Designing a minibinder against Talin-1

Talin-1 target sequence: GIDPFTQRDVDNALRAVGDASKRLLSDLLPPSTGTFQEAQSRLNEAAAGLNQAATELVQASRGTPQDLARASGRFGQDFSTFLEAGVEMAGQAPSQEDRAQVVSNLKGISMSSSKLLLAAKALSTDPASPNLKSQLAAAARAVTDSINQLITMCTQQA

Starting binder sequence: DYFAVELFEFYPYDNGKEEIYEFYVVYDKDTSEIYMEVVDSDGKKTELTDEEFEEILKKAEGYQ

Computed backbone of the complex, before any changes:
């Protein structure tokens, strides 16, 4: 049977993404308290971390369910850090239109990240599925592409 | 059987109507597919493509 501790890491990561994403639906995002340059630096650093975590999750999909669980947990932690940086960046946007575009991109990244983690959960219960491995890899590419799009957009707002 | 994870709720005001949309990422064990679905306030489920989701986000930003 499936190790309950292994499922806990993936489930915790999914819950973290879901909980954080629900806060993005609110027009009541807190005002940013730093500078644009500080927010941009934090976002770039967090984005690099999340991109790496996505890559490691794809690699873990070829390993054991324990490998997959650990990579999922790290992804969830890096997602939380990334989202906090993204919210700070939204608060530094020069206009309401730019702010809305940042929030829209964060919601897209949240969706792709949830697909990635759900693929990991599904694969942990059906480890031989090539279809789930393919879907996991596709979701990871979508996460990375969306993060890079956000970084480019925020650079242009400078 | 499948797993469903709620991502966010969307409260669009369209022509004065108040509606609540819940967005889920779903894994369907029978088809081995992972997809997004939206559930309206009546409980009606509609599967979304990535493109349809992006259009909903754009409309939400343009329709205050």
């Amino acid at each position: 049977g499936i190790d309950p501790f292994t499922q806990r890491d993936v489930d915790n990561a999914l819950r973290a993404v879901g909980d954080a994403s629900k806060r993005l639906l609110s027009d009541l995002l807190p005002p940013s308290t730093g500078t644009f340059q500080e927010a941009q630096s934090r976002l770039n650093e967090a984005a690099a971390g999340l991109n790496q975590a996505a890559t490691e999750l794809v690699q873990a999909s070829r390993g054991t369910p324990q490998d997959l669980a650990r990579a999922s947990g790290r992804f969830g932690q890096d997602f939380s850090t990334f989202l906090e940086a993204g919210v700070e960046m939204a608060g530094q946007a020069p206009s309401q239109e730019d702010r809305a575009q940042v929030v829209s991109n964060l919601k897209g990244i949240s969706m792709s990240s949830s697909k990635l983690l759900l693929a990991a959960k599904a694969l942990s219960t059906d480890p031989a599925s090539p279809n789930l491995k393919s879907q996991l890899a596709a979701a990871a590419r979508a996460v990375t592409d969306s993060i890079n799009q956000l970084i480019t957009m925020c650079t242009q707002q400078a | 059987d499948y797993f469903a994870v709620e991502l966010f709720e969307f409260y669009p005001y369209d022509n004065g109507k108040e509606e609540i949309y819940e967005f889920y990422v779903v894994y369907d064990k029978d088809t081995s597919e992972i997809y997004m679905e939206v559930v309206d306030s009546d409980g009606k489920k509609t599967e979304l493509t990535d493109e349809e989701f992006e259009e909903i986000l754009k409309k939400a930003e343009g329709y205050q």

All structures and binding effects described here were predicted by computation, and none was measured experimentally.

1. The first step was F8W/Y27L/E61D. Binder Phe8 lay against target Ser21 and Lys107, Tyr27 against target Leu118, Ala122 and Leu132, and Glu61 only grazed the target. The substitutions weakened predicted binding. Trp8 hydrogen-bonded to the target's Ser21 backbone and Asp61 paired with its Lys107, but Leu27 missed Leu132 and binder Leu7 lost its backbone hydrogen bond to target Lys22. These losses may have outweighed the gains.

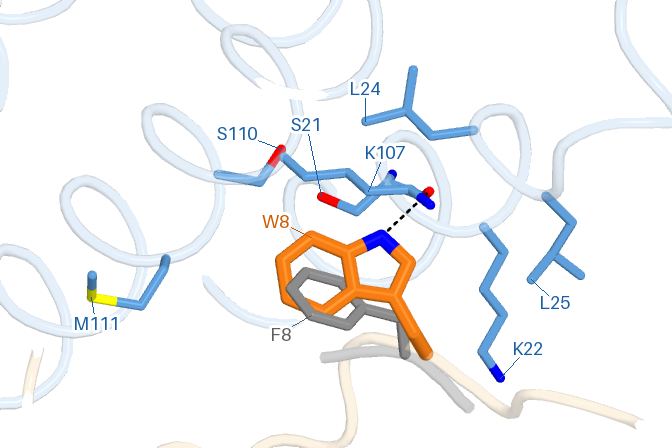
F8W near target Ser21, Lys107 and Ser110, with the old side chain gray, the new one orange and target residues blue. The close-ups each come from a single predicted structure, whose polar contacts are dashed; some don't hold up in repeat predictions, and the text doesn't count them.

2. In F10D/Y27V/E33Y, binder Phe10 had no stable contact, Tyr27 covered target Leu118, Ala122 and Leu132, and Glu33 brushed target Gln135. With these substitutions, predicted affinity fell sharply. No reliable binding arrangement emerged. Valine may have been too short to replace the ring at 27, although its effect was not isolated.

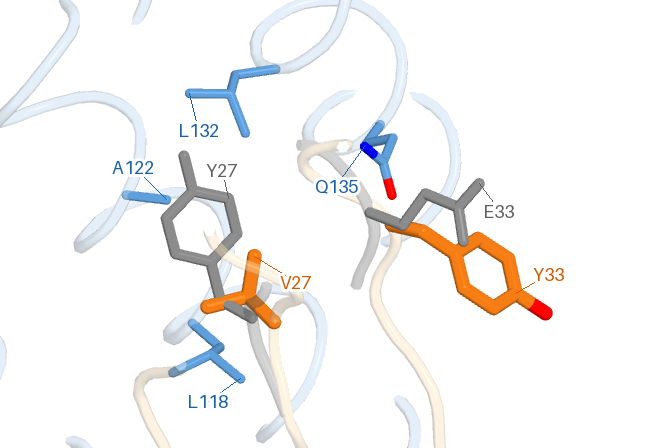
Y27V/E33Y near target Leu118, Ala122, Leu132 and Gln135.

3. E6Q/F8I/I34S changed binder Glu6, salt-bridged to target Lys22; Phe8, beside target Ser21 and Lys107; and Ile34, against target Lys115, Leu118 and Ala119. This form was predicted to perform far worse than the parent sequence. Its placement was uncertain, perhaps because a charge pair and hydrophobic bulk were removed together.

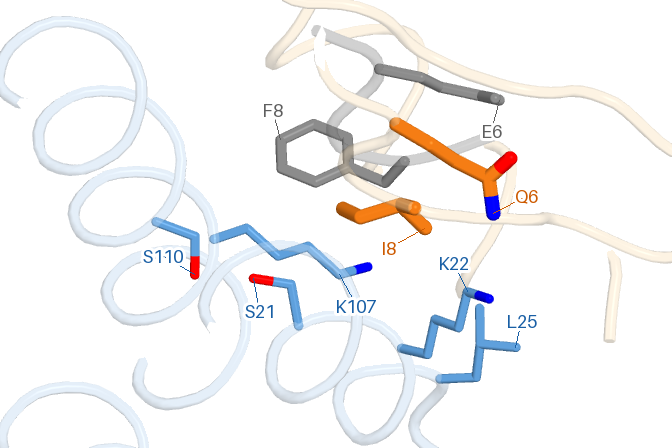
F8I/E6Q near target Ser21, Lys22 and Lys107.

4. E54Q neutralized a binder helix residue with no persistent target contact. Binding was predicted to improve, and this became the parent sequence. Gln54 made no lasting contact either. Binder Phe3 gained target Leu14 and Glu61 gained target Gln101, while Tyr27 lost target Leu132, so any benefit was probably indirect.

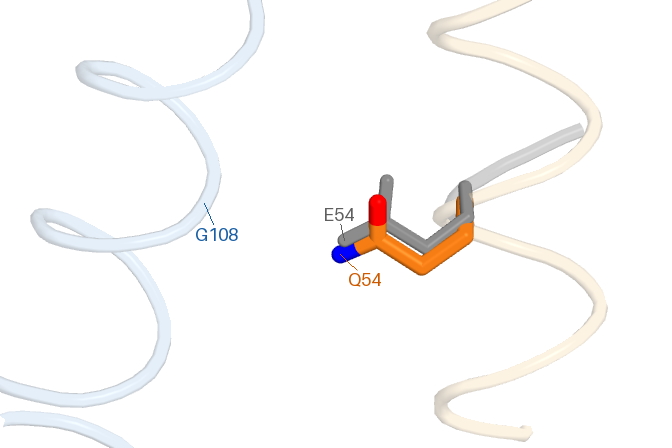
E54Q near target Gly108.

5. Y27M/F53Y altered binder Tyr27, resting on target Leu118 and Ala122, and Phe53, resting on target Lys107 and Met111. After these substitutions, computed affinity was much lower. The binder could not be placed with confidence. Flexible methionine may have replaced the flat ring poorly, but either substitution could have contributed.

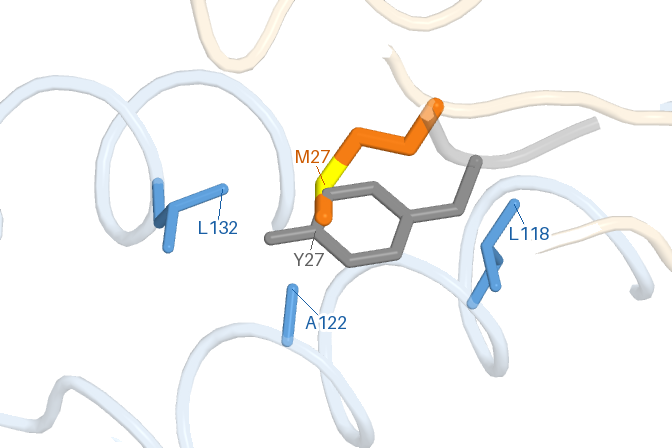
Y27M near target Leu118, Ala122 and Leu132.

6. M36L/F53Y changed binder Met36 and Phe53, which both touched target Met111, with Phe53 also meeting target Lys107. The predicted outcome was a loss of binding. Leu36 added target Lys115 and Tyr53 hydrogen-bonded to the Lys107 backbone, but binder Phe3 and Leu7 lost target Leu14 and Ser114, respectively. Local gains may have cost packing along the first strand.

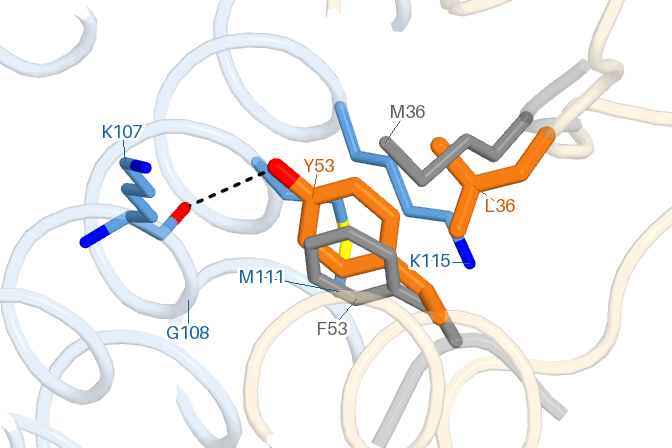
F53Y/M36L near target Lys107, Met111 and Lys115.

7. F8W/F53S replaced binder Phe8, then against target Leu25 and Lys107, and Phe53, against target Lys107 and Met111. The pair weakened modelled binding. Trp8 spread across more of the target and hydrogen-bonded to its Ser21 backbone, whereas Ser53 kept only Met111. The larger ring at 8 apparently did not compensate for the ring removed at 53.

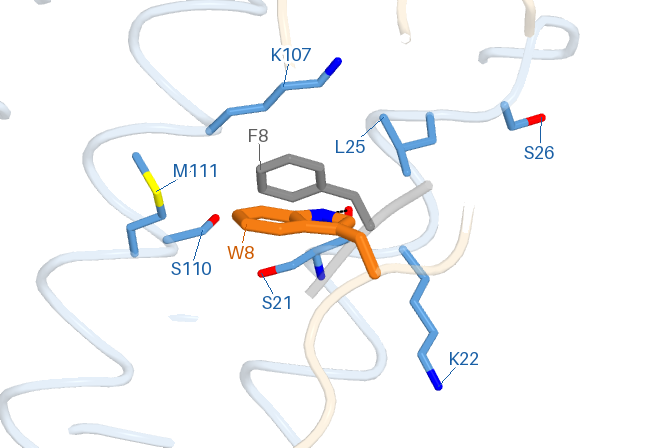
F8W near target Ser21, Leu25, Lys107 and Met111.

8. In E22R/S32Q/L57M, binder Glu22 had no regular contact, the Ser32 backbone hydrogen-bonded to target Asn131 and Gln135, and Leu57 touched target Lys107. Predicted affinity rose, and all three substitutions were carried forward. Gln32 kept the backbone bonds, hydrogen-bonded to target Asp126 and packed against target Leu132. Met57 retained Lys107, and Arg22 stayed off the interface. Glutamine's longer reach was a plausible, though unisolated, cause.

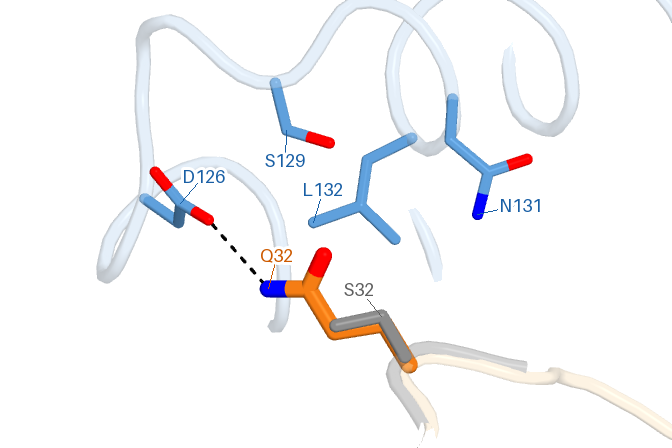
S32Q near target Asp126, Asn131 and Leu132.

9. I34T changed binder Ile34, which packed against target Lys115, Leu118 and Ala119 and made a backbone hydrogen bond to target Gln135. This form performed worse than the parent sequence in the prediction. Thr34 retained only Lys115, suggesting that a smaller, polar side chain could not fill this largely hydrophobic site.

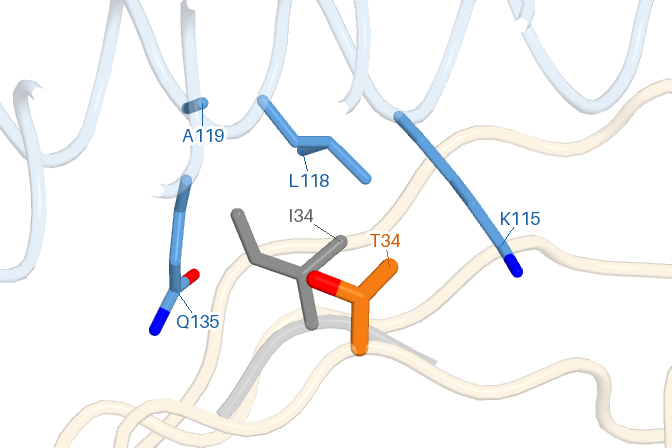
I34T near target Lys115, Leu118, Ala119 and Gln135.

10. In F8L/Y35F/M36I, binder Phe8 touched target Leu25 and Lys107, Tyr35 skimmed target Lys115, and Met36 touched target Met111. Predicted binding was severely compromised. Leu8 traded its predecessor's contacts for Met111, Phe35 made none consistently, and Ile36 added Lys115. Binder Leu7 and Glu9 lost backbone hydrogen bonds to target Lys22 and Ser26, respectively, so the first strand had probably loosened.

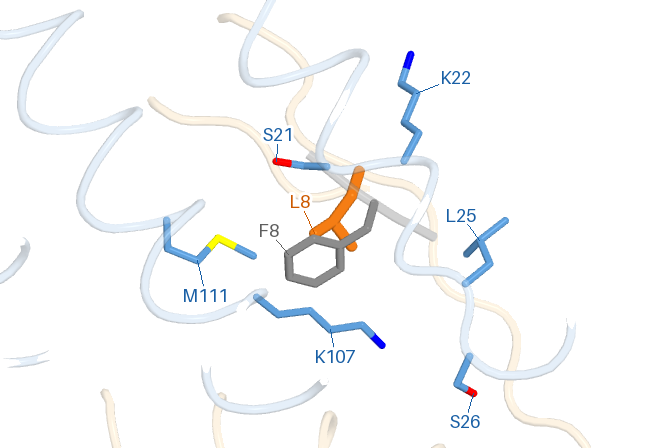
F8L near target Leu25, Lys107 and Met111.

11. Y27S/Q32V/Q64Y replaced binder Tyr27, on target Leu118 and Ala122; Gln32, hydrogen-bonded to target Asp126, Asn131 and Gln135; and Gln64, which lacked a stable contact. Afterwards, predicted affinity was far lower. No dependable complex was obtained, possibly because serine removed the ring's packing while valine removed a hydrogen-bonding side chain.

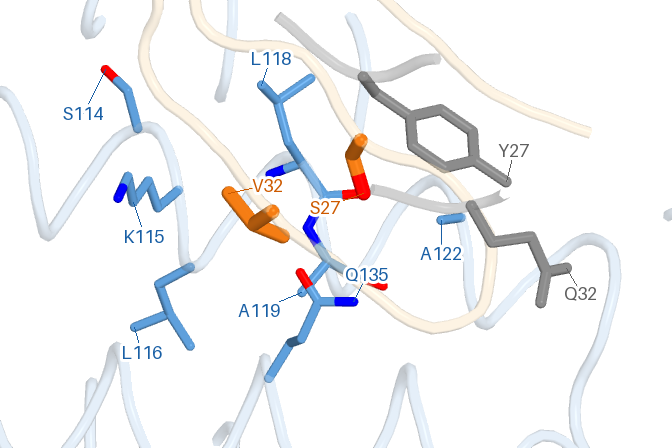
Q32V/Y27S laid onto the earlier pose, near target Leu118, Ala122 and Gln135.

12. F3I/F53Y changed binder Phe3, against target Leu14, Leu118 and Lys121, and Phe53, against target Lys107 and Met111. The outcome was a predicted gain in binding, giving a new parent sequence. The binder shifted: Ile3 met target Lys121 and Ala122, Val5 gained Leu118 and Lys121, and Tyr53 kept Met111. Since F53Y had appeared in two weaker variants, the smaller residue at 3 may have allowed a better fit, alone or together with tyrosine.

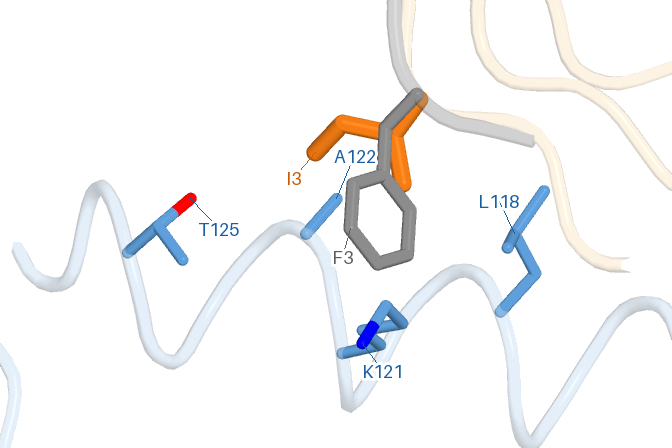
F3I near target Leu118, Lys121 and Ala122, with the old binder laid onto the new pose.

13. Q64F replaced the binder's terminal Gln64, which now touched target Leu25. It greatly weakened predicted binding. Phe64 lay against target Gly18, Ser21, Ser110 and Met111, while binder Asp50 and Tyr53 lost Met111, and Asp50 lost its salt bridge to target Lys115. The ring seemed to compete with the binder's own helix for this surface.

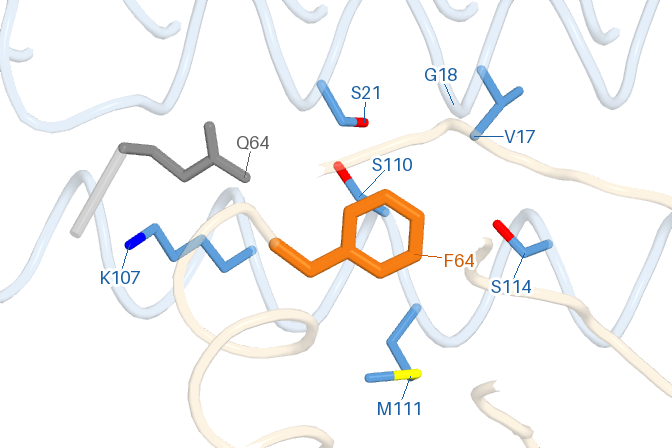
Q64F near target Gly18, Ser21, Ser110 and Met111, with the old binder laid onto the new pose.

14. In E47T/G62P, binder Glu47 had no lasting contact, and Gly62 shared a backbone hydrogen bond with target Leu25. Predicted affinity held about steady, and the parent sequence was retained. Thr47 remained off the interface. Pro62, which has no backbone NH, lost the bond but packed against target Asp27, perhaps an even trade.

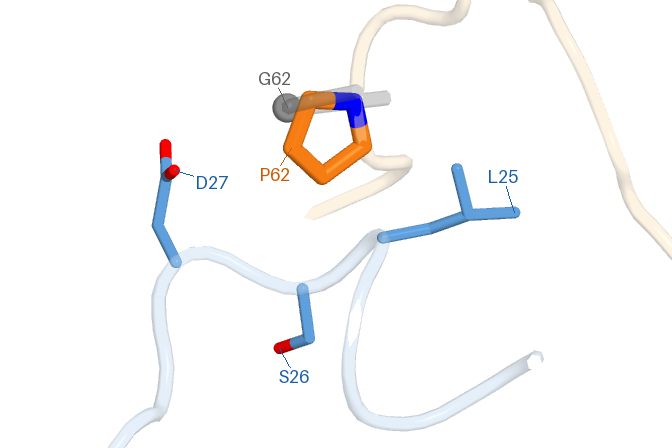
G62P near target Leu25, Ser26 and Asp27.

15. M36L/G62P changed binder Met36, against target Met111 and Lys115, and Gly62, bonded to the target's Leu25 backbone. This form was predicted to bind less well than the parent sequence. Leu36 kept only Met111, Pro62 made no stable contact, and binder Glu61 lost its salt bridge to target Lys107. Because G62P had been tolerated in step 14, leucine was the likelier cause, perhaps through lacking methionine's reach and flexibility.

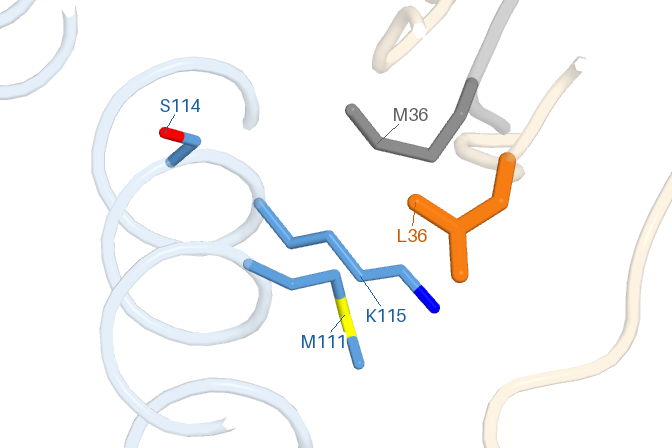
M36L near target Met111, Ser114 and Lys115.

16. E6L/F23I/E47T changed three binder strand residues, none then in regular contact with the target. Predicted binding improved, and all three substitutions entered the parent sequence. The new residues also stayed off the interface, while binder Glu9 gained a backbone hydrogen bond to target Lys22 and Gln54 lost target Met111. The contacts did not clearly explain the result.

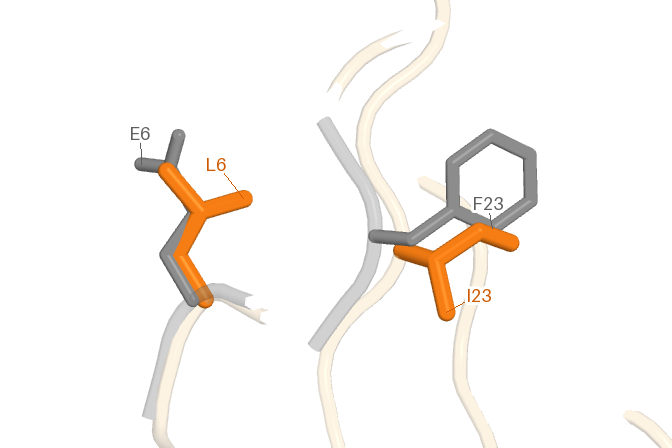
E6L/F23I, with no target residue close enough to be drawn.

17. In L6P/F8M, binder Leu6 had no stable contact, and Phe8 rested on target Ser21, Lys22 and Leu25. After the substitutions, computed affinity was lower. The binder moved, bringing Met8 to target Leu24, Leu25 and Lys107, while Ile3 lost target Ala122 and Val5 lost target Leu118 and Lys121. Pro6 made no lasting contact but may have distorted the strand, and the loss of the ring could also have mattered.

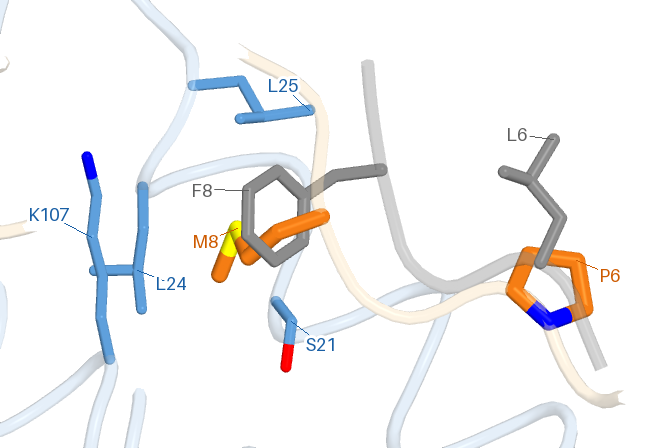
F8M/L6P near target Ser21, Leu24, Leu25 and Lys107, with the old binder laid onto the new pose.

18. V5P/I34F replaced binder Val5, against target Leu14, Leu118 and Lys121, and Ile34, against target Lys115, Ala119 and Gln135. The predicted outcome was a large loss of binding. The binder shifted, with Pro5 meeting target Leu14 and Arg15, Phe34 exchanging Lys115 for Leu118, and Ile3 losing target Lys121 and Ala122. Strand disruption by proline or crowding by phenylalanine could have been responsible.

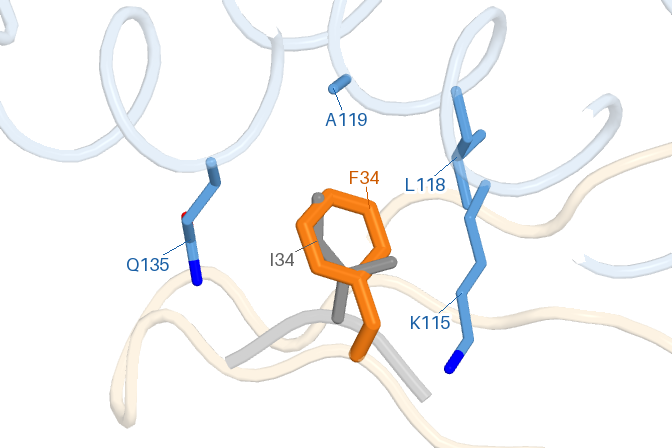
I34F near target Lys115, Leu118, Ala119 and Gln135.

The best design came from step 16 and carried F3I/E6L/E22R/F23I/S32Q/E47T/F53Y/E54Q/L57M. It was predicted to bind far better than the starting design, with a confidently modelled interface.

Final binder sequence: DYIAVLLFEFYPYDNGKEEIYRIYVVYDKDTQEIYMEVVDSDGKKTTLTDEEYQEIMKKAEGYQ

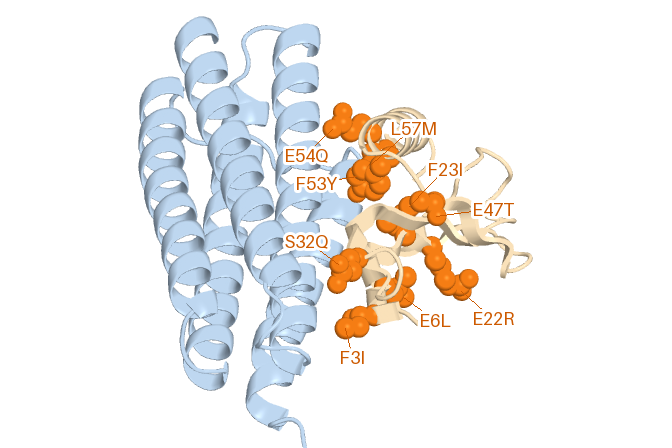
The final complex, with the target pale blue, the binder pale orange and side chains that differ from the start shown as orange spheres.

The predictions favored hydrophobic packing along the target helix running from Lys107 to Ala122. Binder Ile3, Val5, Leu7 and Val25 supplied aliphatic side chains, Tyr27 laid a ring over target Leu118, Ala122 and Leu132, and Ile34 fitted beside target Lys115 and Ala119. Binder Met36 and Tyr53 covered target Met111, while Phe8, Phe10 and Met57 gathered around target Leu25. Polar contacts complemented this packing: acidic binder Asp50 and Glu61 paired with target Lys115 and Lys107, and the binder backbone hydrogen-bonded to target Lys22 through Glu9 and to target Asn131 and Gln135 through Gln32.

The predictions also favored keeping binder Phe8, Tyr27, Ile34 and Met36, since every variant that replaced one fared worse, although only position 34 was tested alone. They argued against a small polar residue at 34, an aromatic ring at 64 and, less certainly, proline in the first strand. New contacts did not reliably help when they came at the expense of established ones.